The target is dihydrolipoamide dehydrogenase.

Target sequence: MKNILLFLALSSTILFTSCEGDPGPPGEPGGLVYANVFEVSPTFSYSDYPDNQYFTSVYNYPFEVYESDVVLVYRLSGLDDTTSPPADIWTQLPQNKFYQDGTGDFIQYNYNSTFISVQFTIEGNFDLTNIDPFDLNGQTFRIAVVPAEFAKTNPSMGDILEVMQTDGSQIEKIEL

Starting binder: QDFFARLSEEQQEQLLQFMRQMRNNMDDPEEQLEMAQLRQQITEGFSPEVREEFYDFVRELRARRGQQ

Every structure and outcome here is computed rather than measured, with each effect drawn from a comparison of predicted interfaces.

## Design 1: R39A

R39A is worth a look, because it is predicted to impair binding severely relative to the starting binder, our first reference. Arg39, in the binder's second helix, rests against Gly102 in a target loop. With alanine there, no reliable binding pose emerges. Shortening the side chain removes reach and a positive charge near an acidic loop, and this version of the binder may have too little other support to spare them. The mutation is dropped.

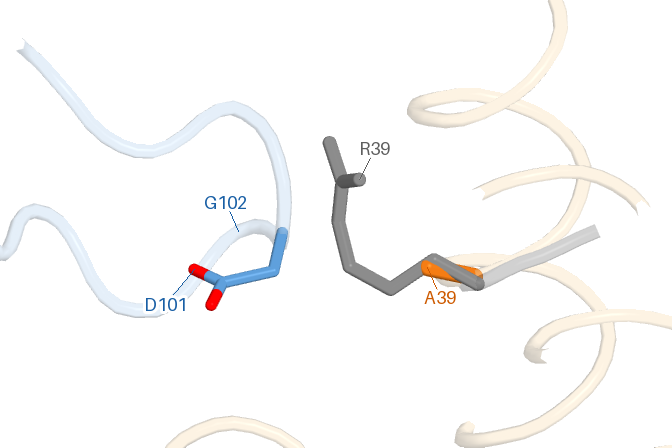
R39A laid onto the reference pose near target Asp101 and Gly102, with the old side chain gray, the new one orange and target residues blue. Here and below, any dashes link polar atoms that lie close in one sampled model; the text follows the consensus of the predictions, so the two can differ.

## Design 2: Q21I

Here's what Q21I does to this binder: it raises predicted affinity. Position 21 lies in the first helix, and neither glutamine nor isoleucine makes lasting contact with the target. The gains appear elsewhere, as binder Met35 settles against target Asp101 and binder Arg62 forms a hydrogen bond to target Thr103. A hydrophobic side chain may adjust how the helices sit together, though that is an inference. This design becomes the reference.

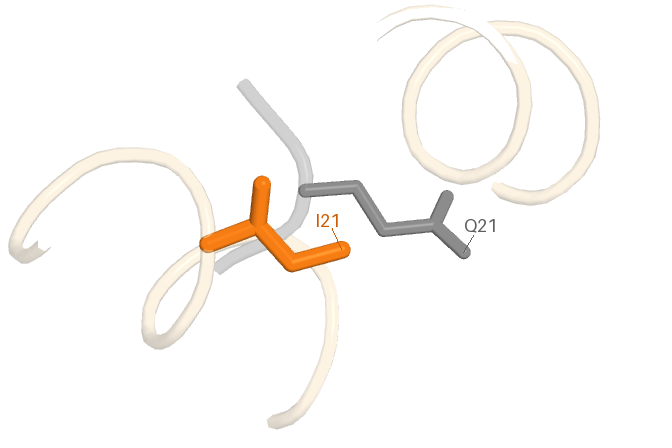
Q21I, with no target residue close enough to be drawn.

## Design 3: Y55F and R65Y

Given Y55F and R65Y, the variant is expected to fall short of the reference in binding the target. At position 55, in the third helix, phenylalanine keeps the contacts tyrosine makes with target Gly102 and Thr103. Arg65, in the binder's tail, lies against target Asp132 and Phe134 and forms a salt bridge with the aspartate, whereas Tyr65 only grazes Phe134.

New hydrogen bonds from binder Gln67 to target Asp101 and Asp132 do not make up the difference. The lost salt bridge is the likelier cause, but the mutations are not tested apart. Neither is kept.

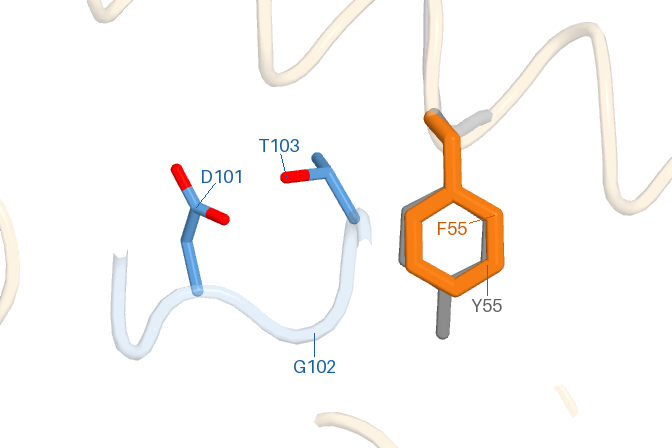
Y55F beside target Asp101, Gly102 and Thr103.

## Design 4: F54Y

Carrying F54Y, the binder is predicted to bind far worse than the reference. Phe54, in the third helix, has no consistent contact with the target, yet adding a hydroxyl leaves the complex without a dependable pose. The contacts do not explain this. The polar group might disturb the packing of the binder's own helices in this sequence. Phe54 stays.

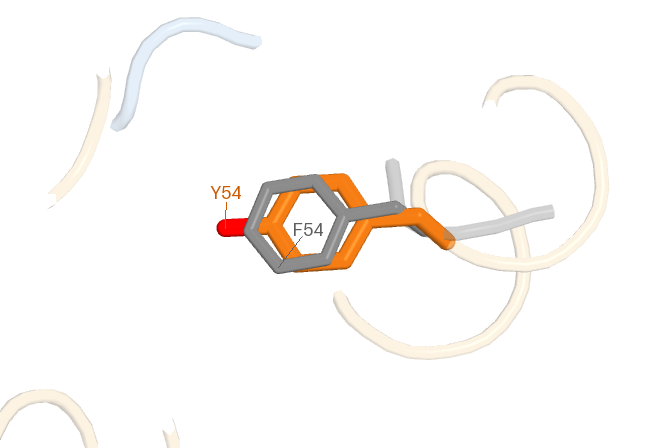
F54Y laid onto the reference pose, with no target residue near enough to be shown.

## Design 5: R65M

When you put R65M into the binder, predicted affinity for the target falls sharply. Methionine is long and flexible and could in principle lie against target Phe134, but it has no charge to pair with target Asp132 as Arg65 does. The variant cannot be placed on the target with confidence, suggesting that nonpolar contact alone is not enough here. The reference keeps Arg65.

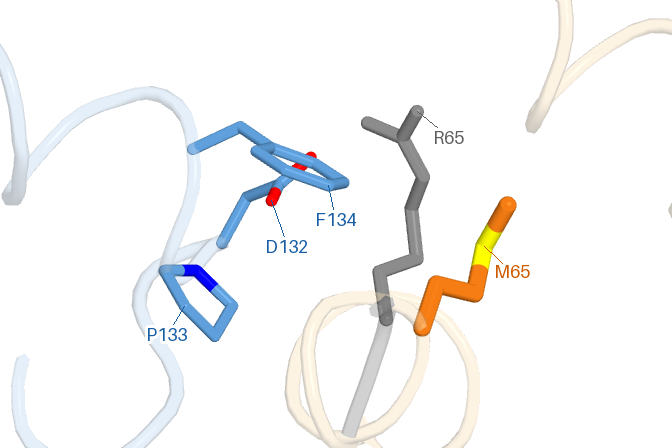
R65M near target Asp132, Pro133 and Phe134.

## Design 6: Y55K

Y55K deserves a look, because it is predicted to improve binding to the target. Tyr55 covers target Gly102 and Thr103, while lysine touches only Thr103, so the gain does not come from added contacts. The surrounding target loop carries Asp101 and Asp105, and a positive side chain may suit that acidic neighborhood better than an aromatic ring, even without a salt bridge. The new reference carries Q21I and Y55K.

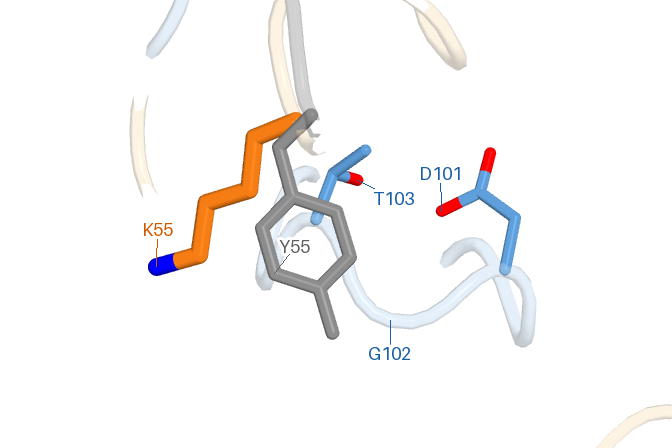
Y55K beside target Asp101, Gly102 and Thr103.

## Design 7: F54Y with Lys55 in place

Here's what F54Y does to the updated binder: it lowers predicted affinity. This time the tyrosine reaches the target, forming a hydrogen bond to the backbone of Asp101 and leaning on Gly102, where Phe54 has no lasting contact. A new hydrogen bond need not be a net gain, since both partners must give up water to form it. That cost may apply here, but the contacts alone do not account for the decline. The mutation is set aside.

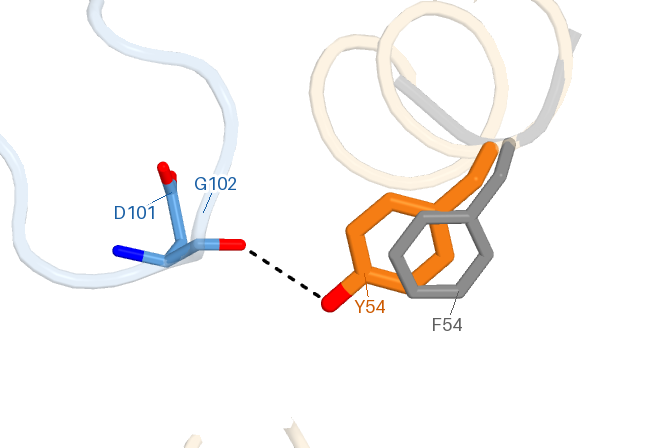
F54Y next to target Asp101 and Gly102.

## Design 8: R59N and R62L

Given R59N and R62L, the variant is expected to bind much more weakly than the reference. Both arginines project from the third helix. Arg59 touches target Thr103 and Asn130 and forms a salt bridge with Asp105. Arg62 lies against target Tyr99, Asp105, Phe126 and Asp132, pairs its charge with Asp101 and Asp105, and makes hydrogen bonds to Thr103 and the backbone of Asn130.

Asparagine and leucine are shorter and neutral, and no credible pose remains. Losing this charged network probably explains the result, although the share of each mutation is unknown. Both arginines stay.

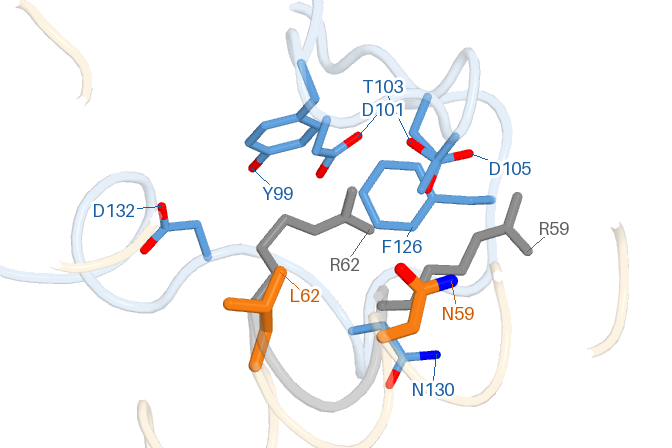
R59N and R62L laid onto the reference pose among target Tyr99, Asp101, Thr103, Asp105, Phe126, Asn130 and Asp132.

## Design 9: Q14K and R39A

Carrying Q14K and R39A, the binder is predicted to bind better than the reference. Position 14, in the first helix, makes no regular target contact as glutamine or lysine. Arg39 rests on target Asp101 and Gly102, which Ala39 only brushes, and binder Arg59 loses its contact with target Thr103.

The contacts offer no clear reason for the gain, and neither mutation can take the credit alone. R39A is very costly in the starting binder, so its effect appears to depend on the rest of the sequence. Perhaps Lys14 and Lys55 supply the positive charge it removes. Both mutations join Q21I and Y55K in the reference.

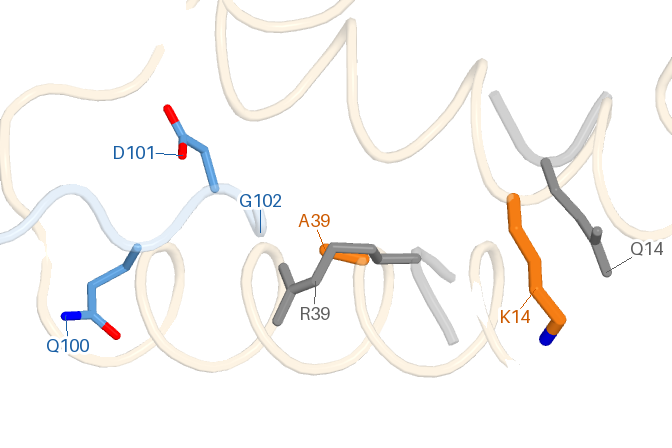
R39A and Q14K, shown with target Gln100, Asp101 and Gly102.

## Design 10: L15M

When you put L15M into the binder, predicted affinity for the target holds about level. This exchanges one hydrophobic side chain for another in the first helix, and neither engages the target. A hydrogen bond appears between the backbones of binder Ala36 and target Gln100, but brings no clear benefit. The reference keeps Leu15.

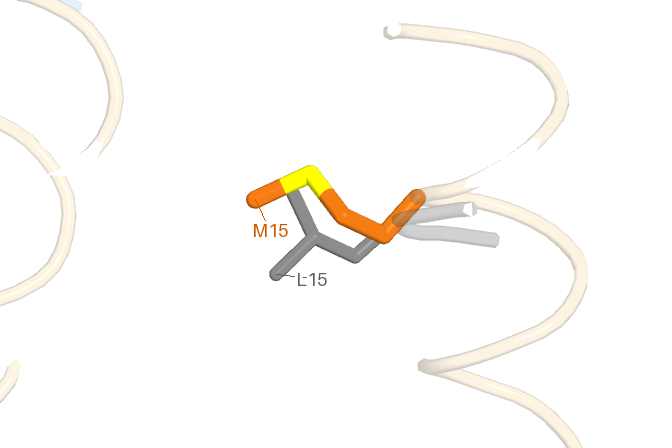
L15M, with no target residue within drawing range.

## Design 11: R65M in the current reference

R65M is worth a second look, because it is predicted to impair binding severely in this background too. Met65 loses the salt bridge to target Asp132 and scarcely reaches Phe134. The binder also shifts on the target: its Met35 leaves Asp101, its Arg59 leaves Asn130, and its Arg62 loses the hydrogen bond to the Asn130 backbone. Arg65 therefore seems to hold the rest of the interface in position. The mutation is discarded.

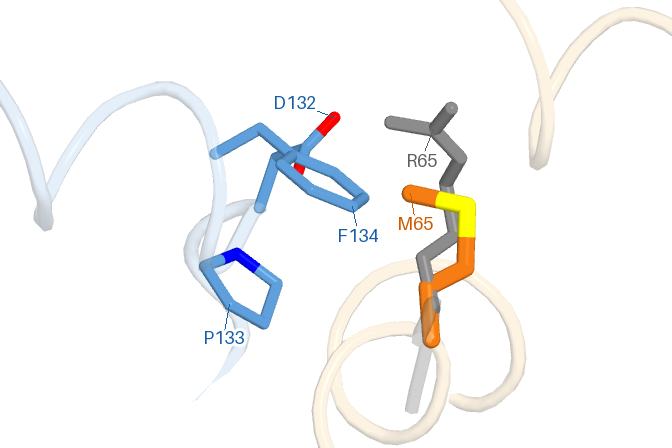
R65M alongside target Asp132, Pro133 and Phe134.

## Design 12: R62E

Here's what R62E does to this binder: it greatly lowers predicted affinity. Glutamate puts a negative charge where Arg62 forms salt bridges with target Asp101 and Asp105, with Asp132 also close by. It is also too short to be likely to reproduce the contacts with target Tyr99 and Phe126. No convincing pose is found, as you would expect if attraction has turned into repulsion. This single mutation shows how much the predicted interface depends on position 62, and arginine is retained.

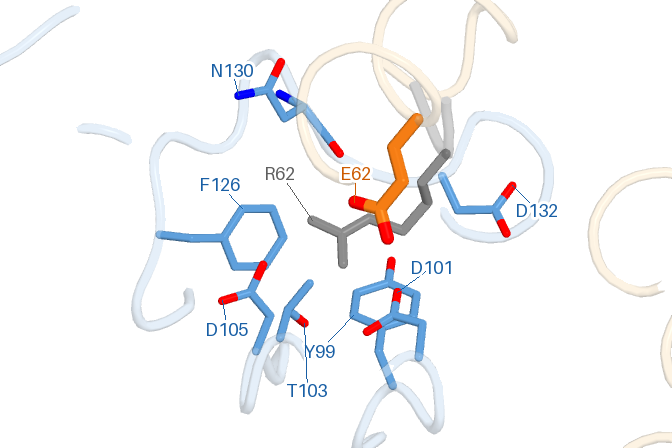
R62E laid onto the reference pose among target Tyr99, Asp101, Thr103, Asp105, Phe126, Asn130 and Asp132.

## Design 13: K55Q

Given K55Q, the variant is expected to fall far short of the reference in binding the target. Lys55 lies against target Thr103, and replacing it with neutral glutamine leaves no trustworthy pose. This fits the idea that lysine's charge helps near the acidic loop. Charge is probably not the whole story, since neutral tyrosine and phenylalanine both reach the loop in earlier designs. Glutamine offers neither a charge nor a broad ring, and Lys55 stays.

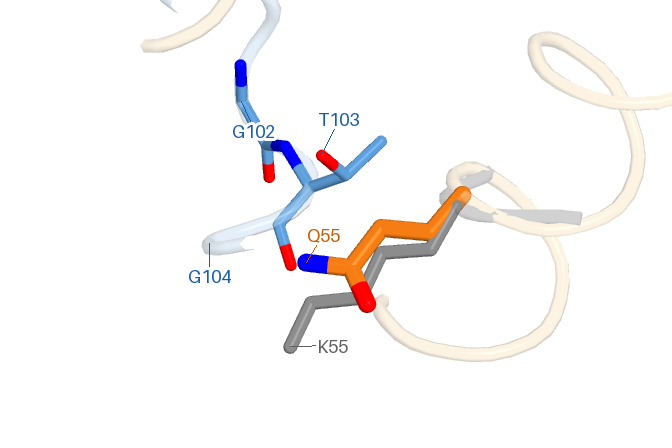
K55Q laid onto the reference pose near target Gly102, Thr103 and Gly104.

## Design 14: E13Q

Carrying E13Q, the binder is predicted to bind much like the reference. Position 13, in the first helix, has no sustained contact with the target before or after. Removing a negative charge might seem helpful against an acidic site, but the result suggests that a charge's location matters as well as its sign. The mutation is not carried forward.

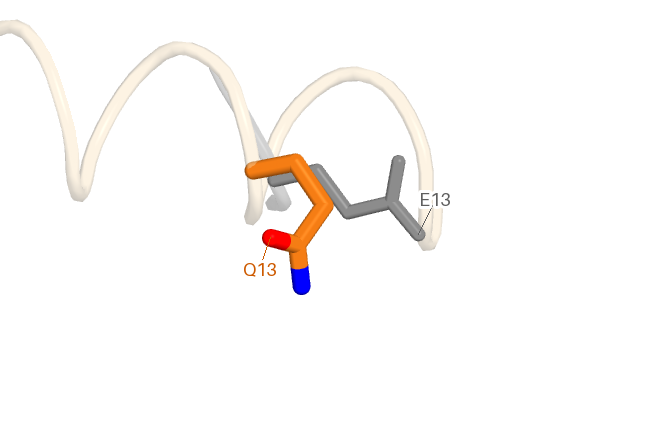
E13Q, with no target residue close enough to appear.

## Design 15: E31N and F54Y

When you put E31N and F54Y into the binder, predicted affinity stays about the same. Position 31, in the second helix, is off the interface with either side chain. In this reference, Phe54 already touches target Gly102. Tyrosine keeps that contact, adds one with Asp101 and again forms a hydrogen bond to the Asp101 backbone.

E31N may offset a cost of F54Y, or this background may simply tolerate tyrosine better. In no design does that hydrogen bond come with a predicted gain, and neither mutation is adopted.

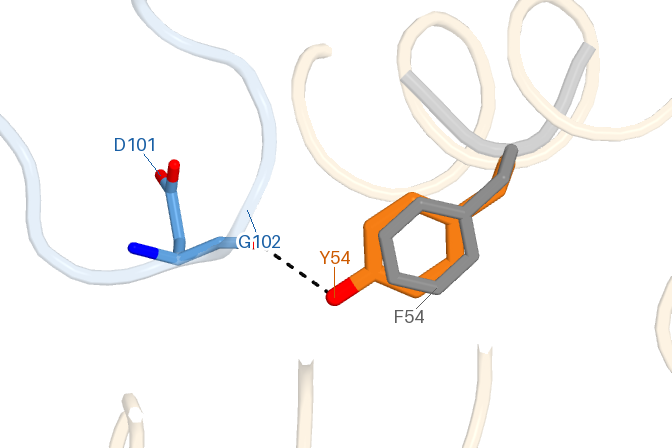
F54Y against target Asp101 and Gly102.

## Design 16: R65K

R65K is worth a look, because it is predicted to impair binding to the target greatly. Lysine preserves the charge, the salt bridge with target Asp132 and the contact with Phe134. The losses occur at binder Arg62, which no longer touches target Phe126 or makes its hydrogen bond to the Asn130 backbone. Arginine's longer reach and flat guanidinium group may set a geometry that lysine cannot match. Positive charge alone appears insufficient, so Arg65 remains.

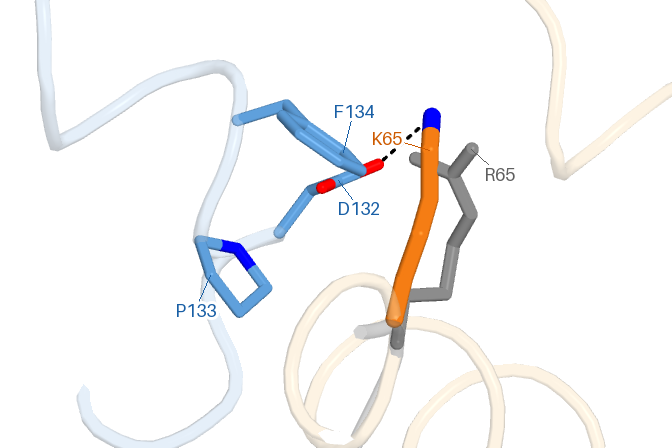
R65K beside target Asp132, Pro133 and Phe134.

## Design 17: F54P

Here's what F54P does to this binder: it sharply lowers predicted affinity. The ring that rests on target Gly102 is gone, and the complex has no well-defined pose. Proline lacks the backbone amide hydrogen that a helix needs, so it probably distorts the third helix, which also carries Lys55, Val58, Arg59 and Arg62. The mutation is not kept.

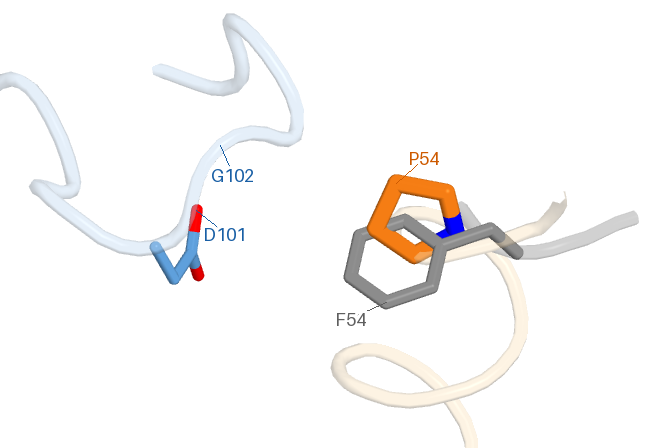
F54P near target Asp101 and Gly102.

## What the predictions favor

The best binder is design 9, which carries Q14K, Q21I, R39A and Y55K. It has a confidently modelled interface and is predicted to bind far better than the starting binder.

Final binder: QDFFARLSEEQQEKLLQFMRIMRNNMDDPEEQLEMAQLAQQITEGFSPEVREEFKDFVRELRARRGQQ

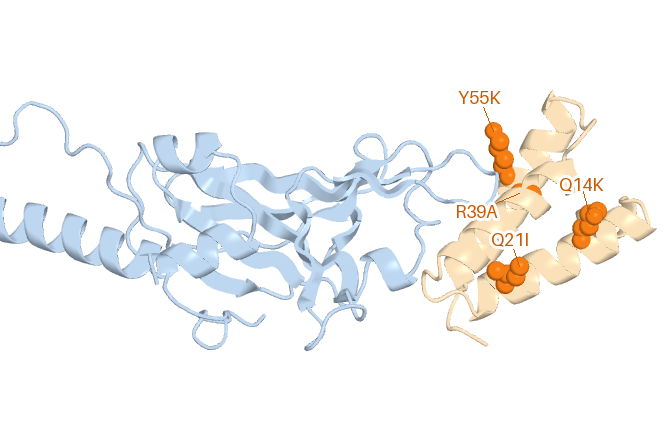
The final complex, with the target pale blue, the binder pale orange and the side chains that differ from the start as orange spheres.

The predictions favor a binder that presents positive side chains to the target's acidic patch of Asp101, Asp105 and Asp132. Keep arginine at binder position 62, where it pairs with Asp101 and Asp105 and lies against Tyr99 and Phe126. Keep it at position 65 too, against Asp132 and Phe134, where even lysine fares poorly. Arg59 adds a salt bridge to Asp105, though it is never tested alone. At position 55, beside target Thr103, lysine is preferred over tyrosine and glutamine.

Around these charges, nonpolar binder residues cover the target's loops: Phe18, Met35 and Val58 on Asp101, Phe54 on Gly102, and Ala63 on Asn130. Ile21 seems to help indirectly, while Ala39 is supported only in the company of Lys14, Ile21 and Lys55.

The predictions argue against a negative charge at position 62, against replacing Arg65, and against proline within the third helix. They also give no reason to trade Phe54 for tyrosine, despite the hydrogen bond it can add.